Student: What surface of the target does this binder cover?

Tutor: A mostly helical face and its adjoining loops, where hydrophobic side chains lie among charged ones. The target is a HigA family addiction module antidote protein from Spirochaetota, and the binder is a 124-residue nanobody. All structures and binding outcomes here are computed, and none comes from an experiment.

Student: Here are the sequences, each numbered sequentially, without an antibody numbering scheme.

Target: MDEKFELPKIGDILVEEFLEPLEITPYRLAKDLGVSTSSILDLVHNKRKISVEMALRLSKYFGTTSKFWLNMQNELDLREMQEKLEKELDKIPNCKKTA

Starting binder: EVQVVESGGGLVQPGGSLRLSCAASGFSFDDSVERLAWYRQAPGNQHERVAIITLGGKTFYRDSVKGRFTISRDNAKNTGYLQMNSLKSEDTAVYYCATLNLTVVGDELSLKYWGQGTQVTVSS

The two are predicted to dock like this:
């Protein structure tokens, strides 16, 4: 129940559900994906978002869909941003709504 | 309702075999379960990962079960399996199936599902 109030972060999912159980280090992941180690470390530490290119590389490597990574990121981003912008969004009228 | 139910446990003698099943409802294996895992927990121990299979078929086994256990998934039946052969007393535990899939139910976001587990007891 307490986990429902703390949204997972995408780097944590990568580490806990893929890297740790498969015994793959961030260094090995970067090498195998053909990307810089700093790119992977930024993902693992939640300092950058997953690009479409990275989603494709991860999906090929782990055997997931590419949409898994992107859909998860989108849901988390939407929930965070909806909360952050609540007051500003309330000021926006509905399209074609009569007064 | 999104649900995961484990079954197939029981009492078996050393050297015996069991096949565990993991049935899911409320979501589809063939387009949403990115990774299926079996965990186990013996009394007084933490959960330990036993086997993993991804949607693309990559597998991983804990060293102590490698060669004896086989994980598989039948996406058409929304069911995962753990075939356990050459069972030993140290395999005695409650076994849990864990799915990794993104679902939204109302305002709730959920990523991992697992059930209540199924008991496996290996003793003579």

Where do they meet?

Tutor: The binder's CDR1 meets the target loop around T64 and T65, while CDR2 lies against target P21 to E23, F62 and G63. CDR3 covers helical target residues including I13, F18, F68, M72, E75 and R79. Binder R35 and K112 both form salt bridges with target E17. Each step mutates the incumbent, the best design so far, and is judged against it.

Student: Is the D107E variant worse at binding than the starting design?

Tutor: No, they are predicted to be comparable, so the incumbent stays. This CDR3 residue hydrogen-bonds to target R79 through its backbone in both versions, which may be why a longer side chain matters little.

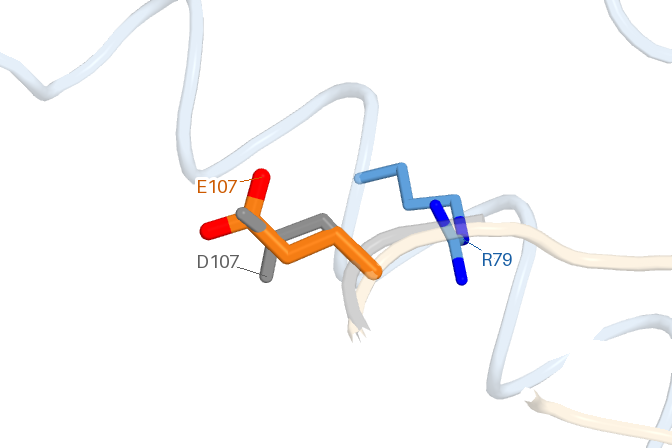
D107E is shown beside target R79, with the old side chain gray, the new one orange and the target blue. Throughout, dashed lines are the polar contacts of just the one model drawn; the discussion ignores those that don't recur across predictions.

Student: Is the I52Y variant a stronger binder than the incumbent?

Tutor: No, it is predicted to be weaker. In CDR2, I52 rests against target P21, whereas the tyrosine variant cannot be placed reliably. A large phenol ring may not fit where a compact hydrophobic side chain meets the proline.

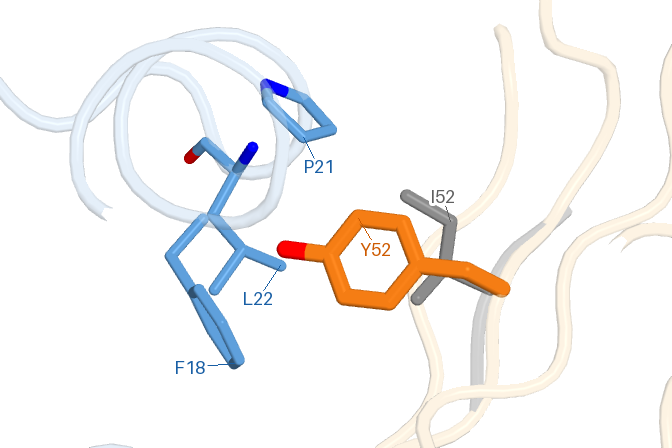
I52Y is overlaid on the earlier pose, near target F18, P21 and L22.

Student: What's the binding outcome of E34H?

Tutor: A predicted reduction. E34, in CDR1, lies against target T64, T65 and F68, and hydrogen-bonds to both the backbone and side chain of T65. With histidine, no dependable pose emerges. Its ring probably cannot reproduce the carboxylate's pair of bonds.

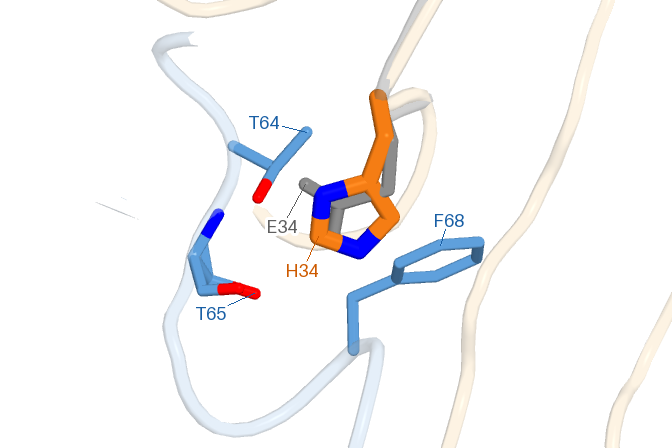
E34H is overlaid on the earlier pose, near target T64, T65 and F68.

Student: Does L100I weaken or strengthen the association with the target?

Tutor: It is expected to weaken it. L100, in CDR3, nestles against target E17, F18 and F68, and isoleucine leaves the binder's placement uncertain. The two are equal in size, but isoleucine branches nearer the backbone, so shape seems to matter against these aromatic rings.

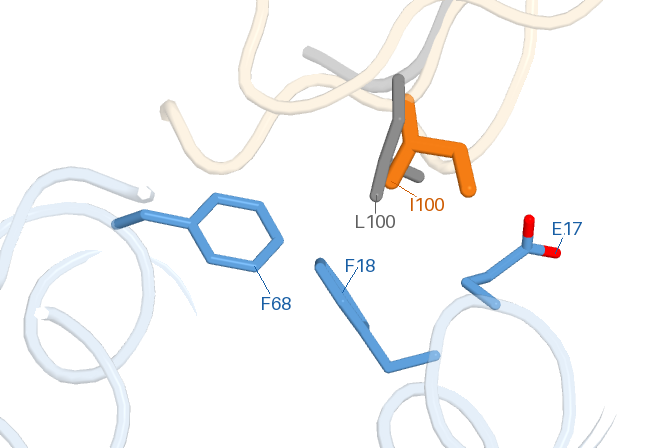
L100I is overlaid on the earlier pose, near target E17, F18 and F68.

Student: Were the binder to carry E34N, how would it fare against the incumbent?

Tutor: Likely worse, according to the prediction, which finds no convincing arrangement for the complex. Asparagine can form hydrogen bonds, but it is shorter than glutamate and neutral, so it may fail to hold target T65.

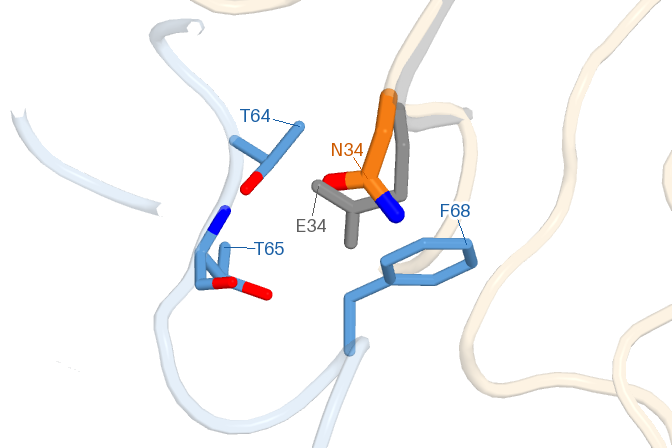
E34N is overlaid on the earlier pose, near target T64, T65 and F68.

Student: Is binding enhanced by E34I/V104I?

Tutor: No, predicted binding is diminished, and the pose is unresolved. Isoleucine's side chain cannot make E34's hydrogen bonds to target T65, a plausible cause. But V104, in CDR3 against target E75, changes too, so the blame cannot be assigned.

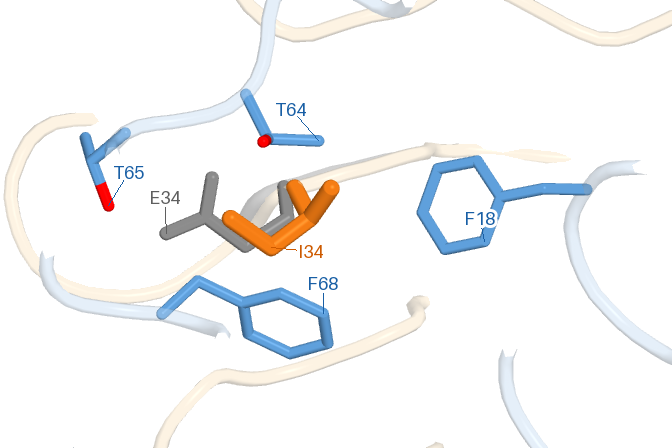
E34I is overlaid on the earlier pose, near target F18, T64, T65 and F68.

Student: Does the E108T variant bind worse than the incumbent?

Tutor: No, they are comparable in the prediction. E108, in CDR3, leans on target K4, while threonine only grazes target R79. The K4 contact therefore looks dispensable. The starting design remains the incumbent.

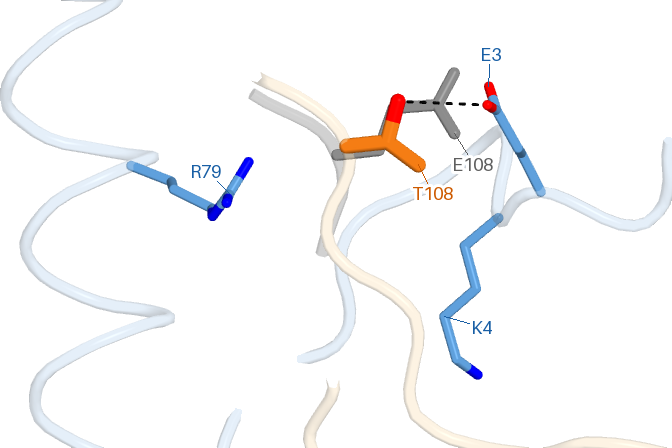
E108T is shown with target E3, K4 and R79.

Student: Does F60N/L109F make a stronger binder?

Tutor: Yes, it is predicted to be far stronger, and it becomes the incumbent. In CDR2, F60 lies across target P21, L22 and E23; asparagine keeps the L22 contact and hydrogen-bonds to the P21 backbone. In CDR3, L109 touches target E75 and R79; phenylalanine keeps both and reaches L7, P8 and L76. Binder W114 also gains contact with target M1.

The amide plausibly satisfies an exposed carbonyl, while the broad ring covers a hydrophobic patch that leucine misses. Because the mutations come together, neither can claim the gain alone.

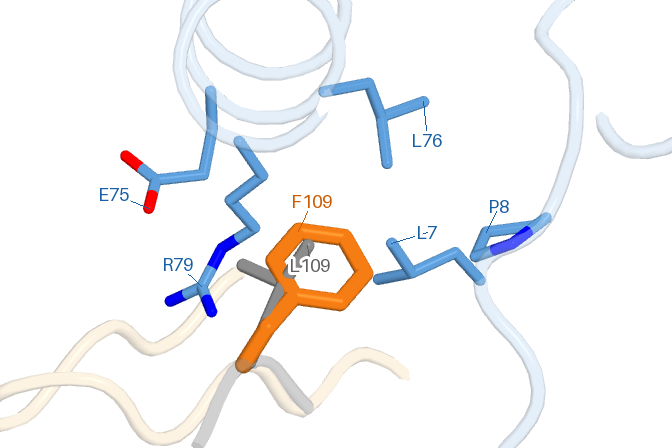
L109F is shown with target L7, P8, E75, L76 and R79.

Student: What does L55R do to binding?

Tutor: It brings a predicted improvement and is carried forward. L55, in CDR2, only skims target G63, T64 and T65. Arginine settles against them and hydrogen-bonds to the G63 backbone. Binder G56 loses its own backbone bond to G63, while binder T54 gains contact with target L22. A long hydrogen-bond donor seems to suit this polar loop better than leucine does.

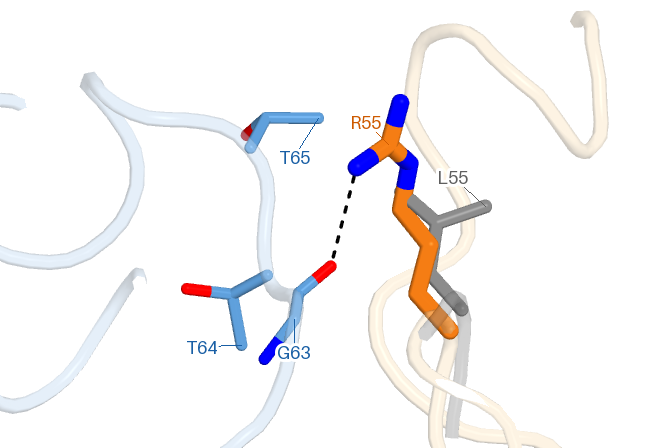
L55R is shown with target G63, T64 and T65.

Student: Does D31H weaken or strengthen the association?

Tutor: It weakens it greatly in the prediction. Either residue at this CDR1 position merely brushes target T65, yet the pose shifts, and binder R55 loses its bond to target G63 and its contact with T64. The local contacts don't explain the shift; D31 may help shape its own loop.

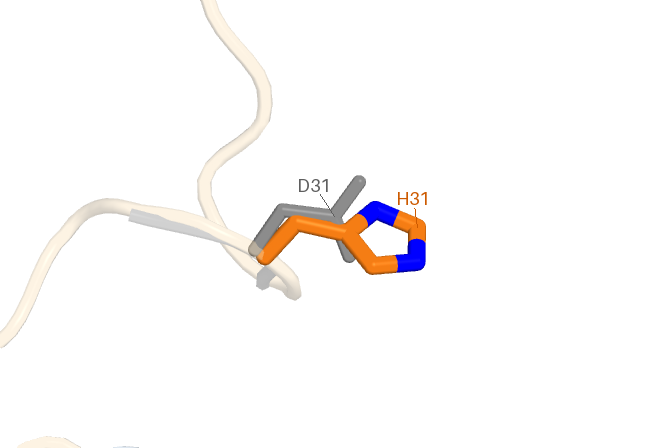
D31H is shown with no target residue close enough to draw.

Student: If the binder carried N60F/F109L, how would it compare with the incumbent?

Tutor: It would be expected to bind far worse. This undoes the earlier pair, removing the amide that bonds to target P21 and the ring against target E75, L76 and R79, and no trustworthy pose remains. That supports the pair's value with R55 present, though it still doesn't separate the two.

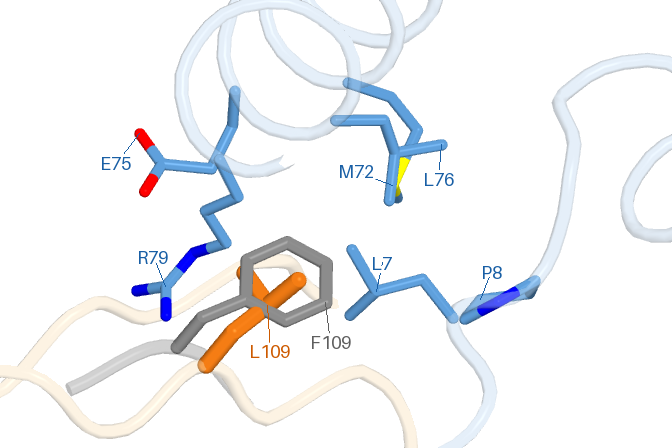
F109L is shown with target L7, P8, M72, E75, L76 and R79.

Student: Does E34Q enhance binding?

Tutor: No, computed binding is greatly diminished, and the binder has no well-defined placement. Glutamine has glutamate's reach but replaces the carboxylate with a neutral amide. That suggests the bonds to target T65 depend on a charged acceptor.

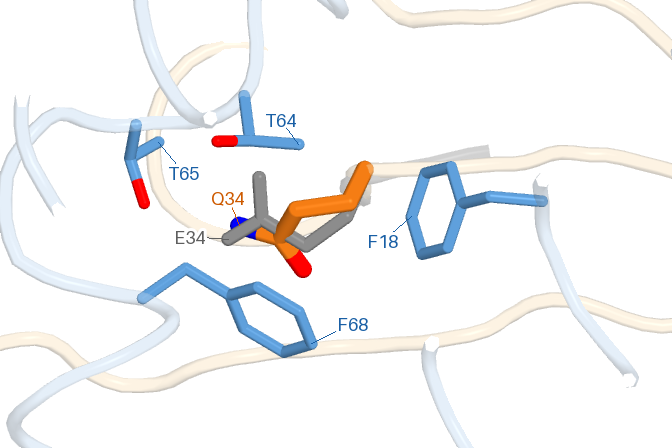
E34Q is overlaid on the earlier pose, near target F18, T64, T65 and F68.

Student: Is D30Y/R55N worse at binding than the incumbent?

Tutor: Yes, it is predicted to be worse. Position 30, in CDR1, hardly meets target T65 before or after. N55 keeps the hydrogen bond to target G63 but loses arginine's packing along G63, T64 and T65, while binder N60 picks up target E23. The lost packing may matter, though D30Y could also contribute.

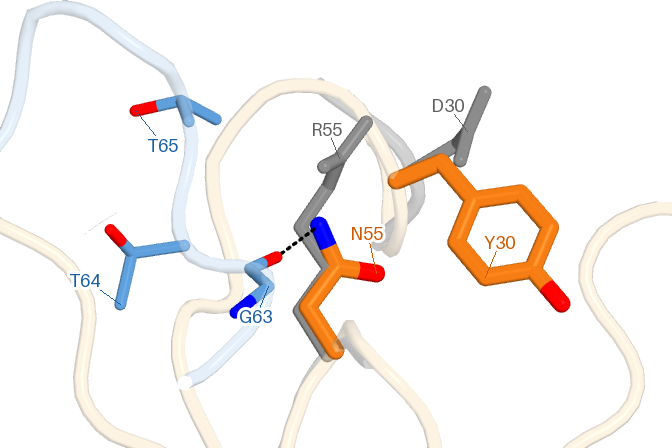
D30Y/R55N is shown with target G63, T64 and T65.

Student: Is the E34D variant a stronger binder?

Tutor: No, it is predicted to be far weaker. Aspartate still touches target T64 and F68 and bonds to the T65 backbone, but loses the packing on T65 and the bond to its side chain. New contacts between binder N60 and target E23, including a hydrogen bond, don't compensate. Taken with the other replacements, this suggests position 34 needs both charge and length.

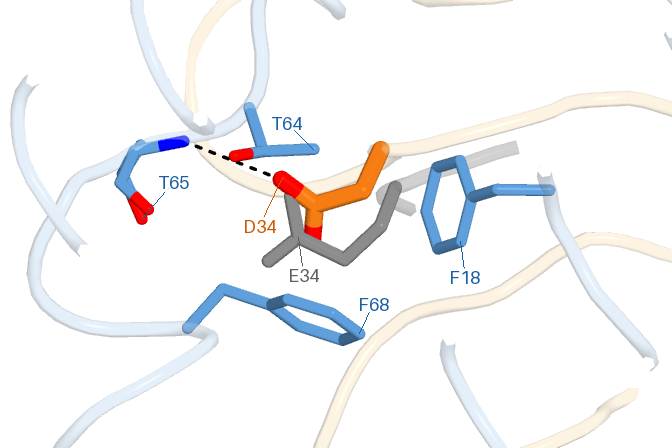
E34D is shown with target F18, T64, T65 and F68.

Student: What's the outcome of K58R?

Tutor: No meaningful shift in predicted binding, so K58 stays. This CDR2 lysine rests on target L22, and arginine also reaches target I24. Both are long and positive, and the added contact apparently contributes little.

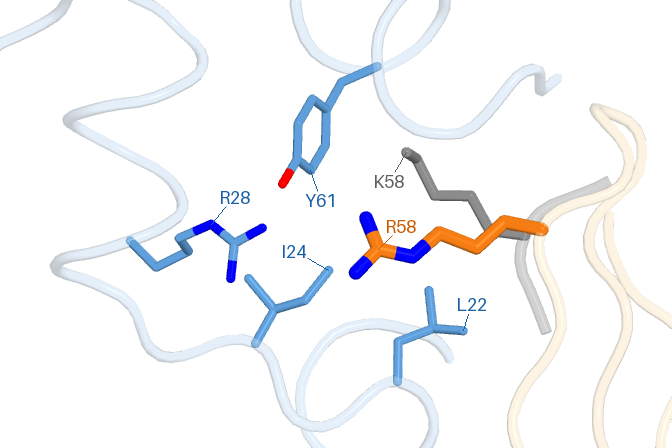
K58R is shown with target L22, I24, R28 and Y61.

Student: Does V104P loosen or tighten the association?

Tutor: It is modelled as much looser. V104 sits against target E75, whereas proline makes no lasting contact. The hydrogen bonds from binder D107 to target R79 and binder R55 to target G63 disappear, although binder G56 and N60 gain bonds to target G63 and E23, respectively. Proline restricts the backbone and may bend CDR3 enough to disturb distant contacts.

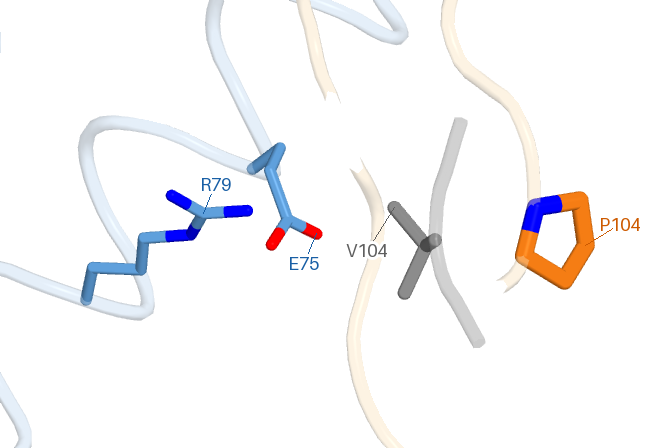
V104P is shown with target E75 and R79.

Student: Were the binder to carry G106Y, how would it fare?

Tutor: It is expected to be on par with the incumbent, which stays. G106, in CDR3, only just reaches target R79, and tyrosine finds no consistent partner. There seems to be room for the ring but nothing for it to grip.

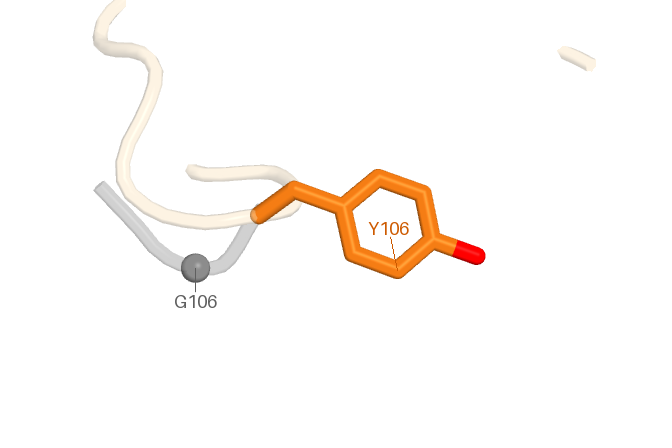
G106Y is shown with no target residue close enough to draw.

Student: Is binding enhanced by G106I/Y113W?

Tutor: No, it is predicted to fall sharply. In CDR3, G106 grazes target R79 and Y113 grazes target M1 and D2; neither replacement keeps a stable contact. Such faint contacts don't explain so large a loss. The loop's shape may suffer, through either mutation or both.

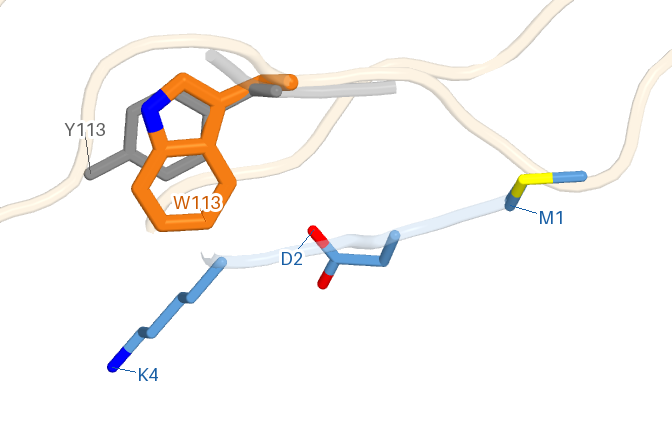
Y113W is shown with target M1, D2 and K4.

Student: Is the L111Y variant worse at binding than the incumbent?

Tutor: No, it is predicted to be better, and it takes over. L111, in CDR3, contacts target I13, F68 and M72. Tyrosine keeps I13 and M72 and trades F68 for P8, while binder L102 gains contact with target E75. The longer, flat side chain may span this hydrophobic patch more effectively.

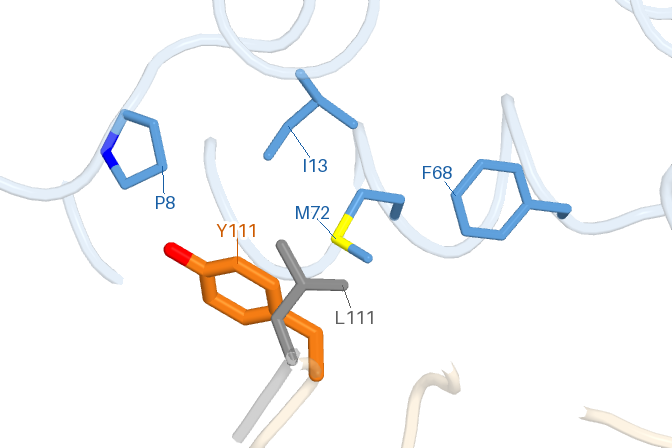
L111Y is shown with target P8, I13, F68 and M72.

Student: Which design is best overall?

Tutor: The one carrying L55R/F60N/L109F/L111Y. It is predicted to bind far better than the start, and its interface is modelled with confidence.

Final binder: EVQVVESGGGLVQPGGSLRLSCAASGFSFDDSVERLAWYRQAPGNQHERVAIITRGGKTNYRDSVKGRFTISRDNAKNTGYLQMNSLKSEDTAVYYCATLNLTVVGDEFSYKYWGQGTQVTVSS

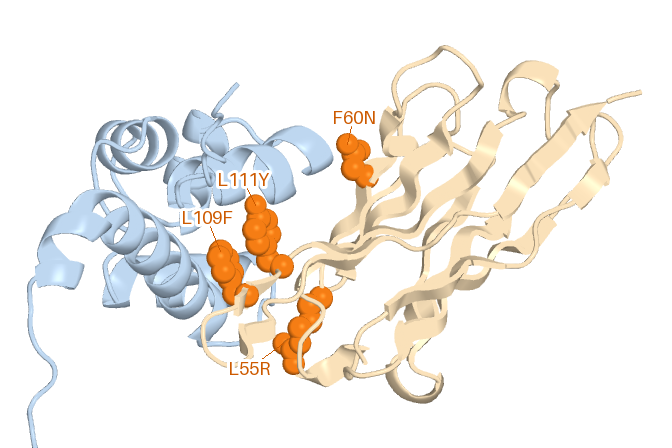
The final complex shows the target in pale blue and the binder in pale orange, with side chains that differ from the start as orange spheres.

Student: So what does this target want from a binder?

Tutor: At the target loop from F62 to T65, the predictions favor precisely placed hydrogen bonds. Binder position 34 wants glutamate, since every variant replacing it fares worse, even with glutamine or aspartate. Position 55 favors arginine, which both bonds to that loop and lies along it.

Around target P21 and L22, they favor isoleucine over tyrosine at binder 52, and asparagine at 60, though the evidence for N60 is shared with F109. On the hydrophobic surface formed by target L7, P8, I13, M72 and L76, they favor the aromatic rings of binder F109 and Y111. Binder L100 is best kept against target F18 and F68, and binder V104 against target E75. The salt bridges from binder R35 and K112 to target E17 persist, but no step tests them.

The predictions argue against isoleucine at binder 100, proline at 104, and treating residues at the rim as free to change: D31H and G106I/Y113W are costly despite scarcely meeting the target. D107E, E108T, K58R and G106Y are tolerated but bring no predicted gain.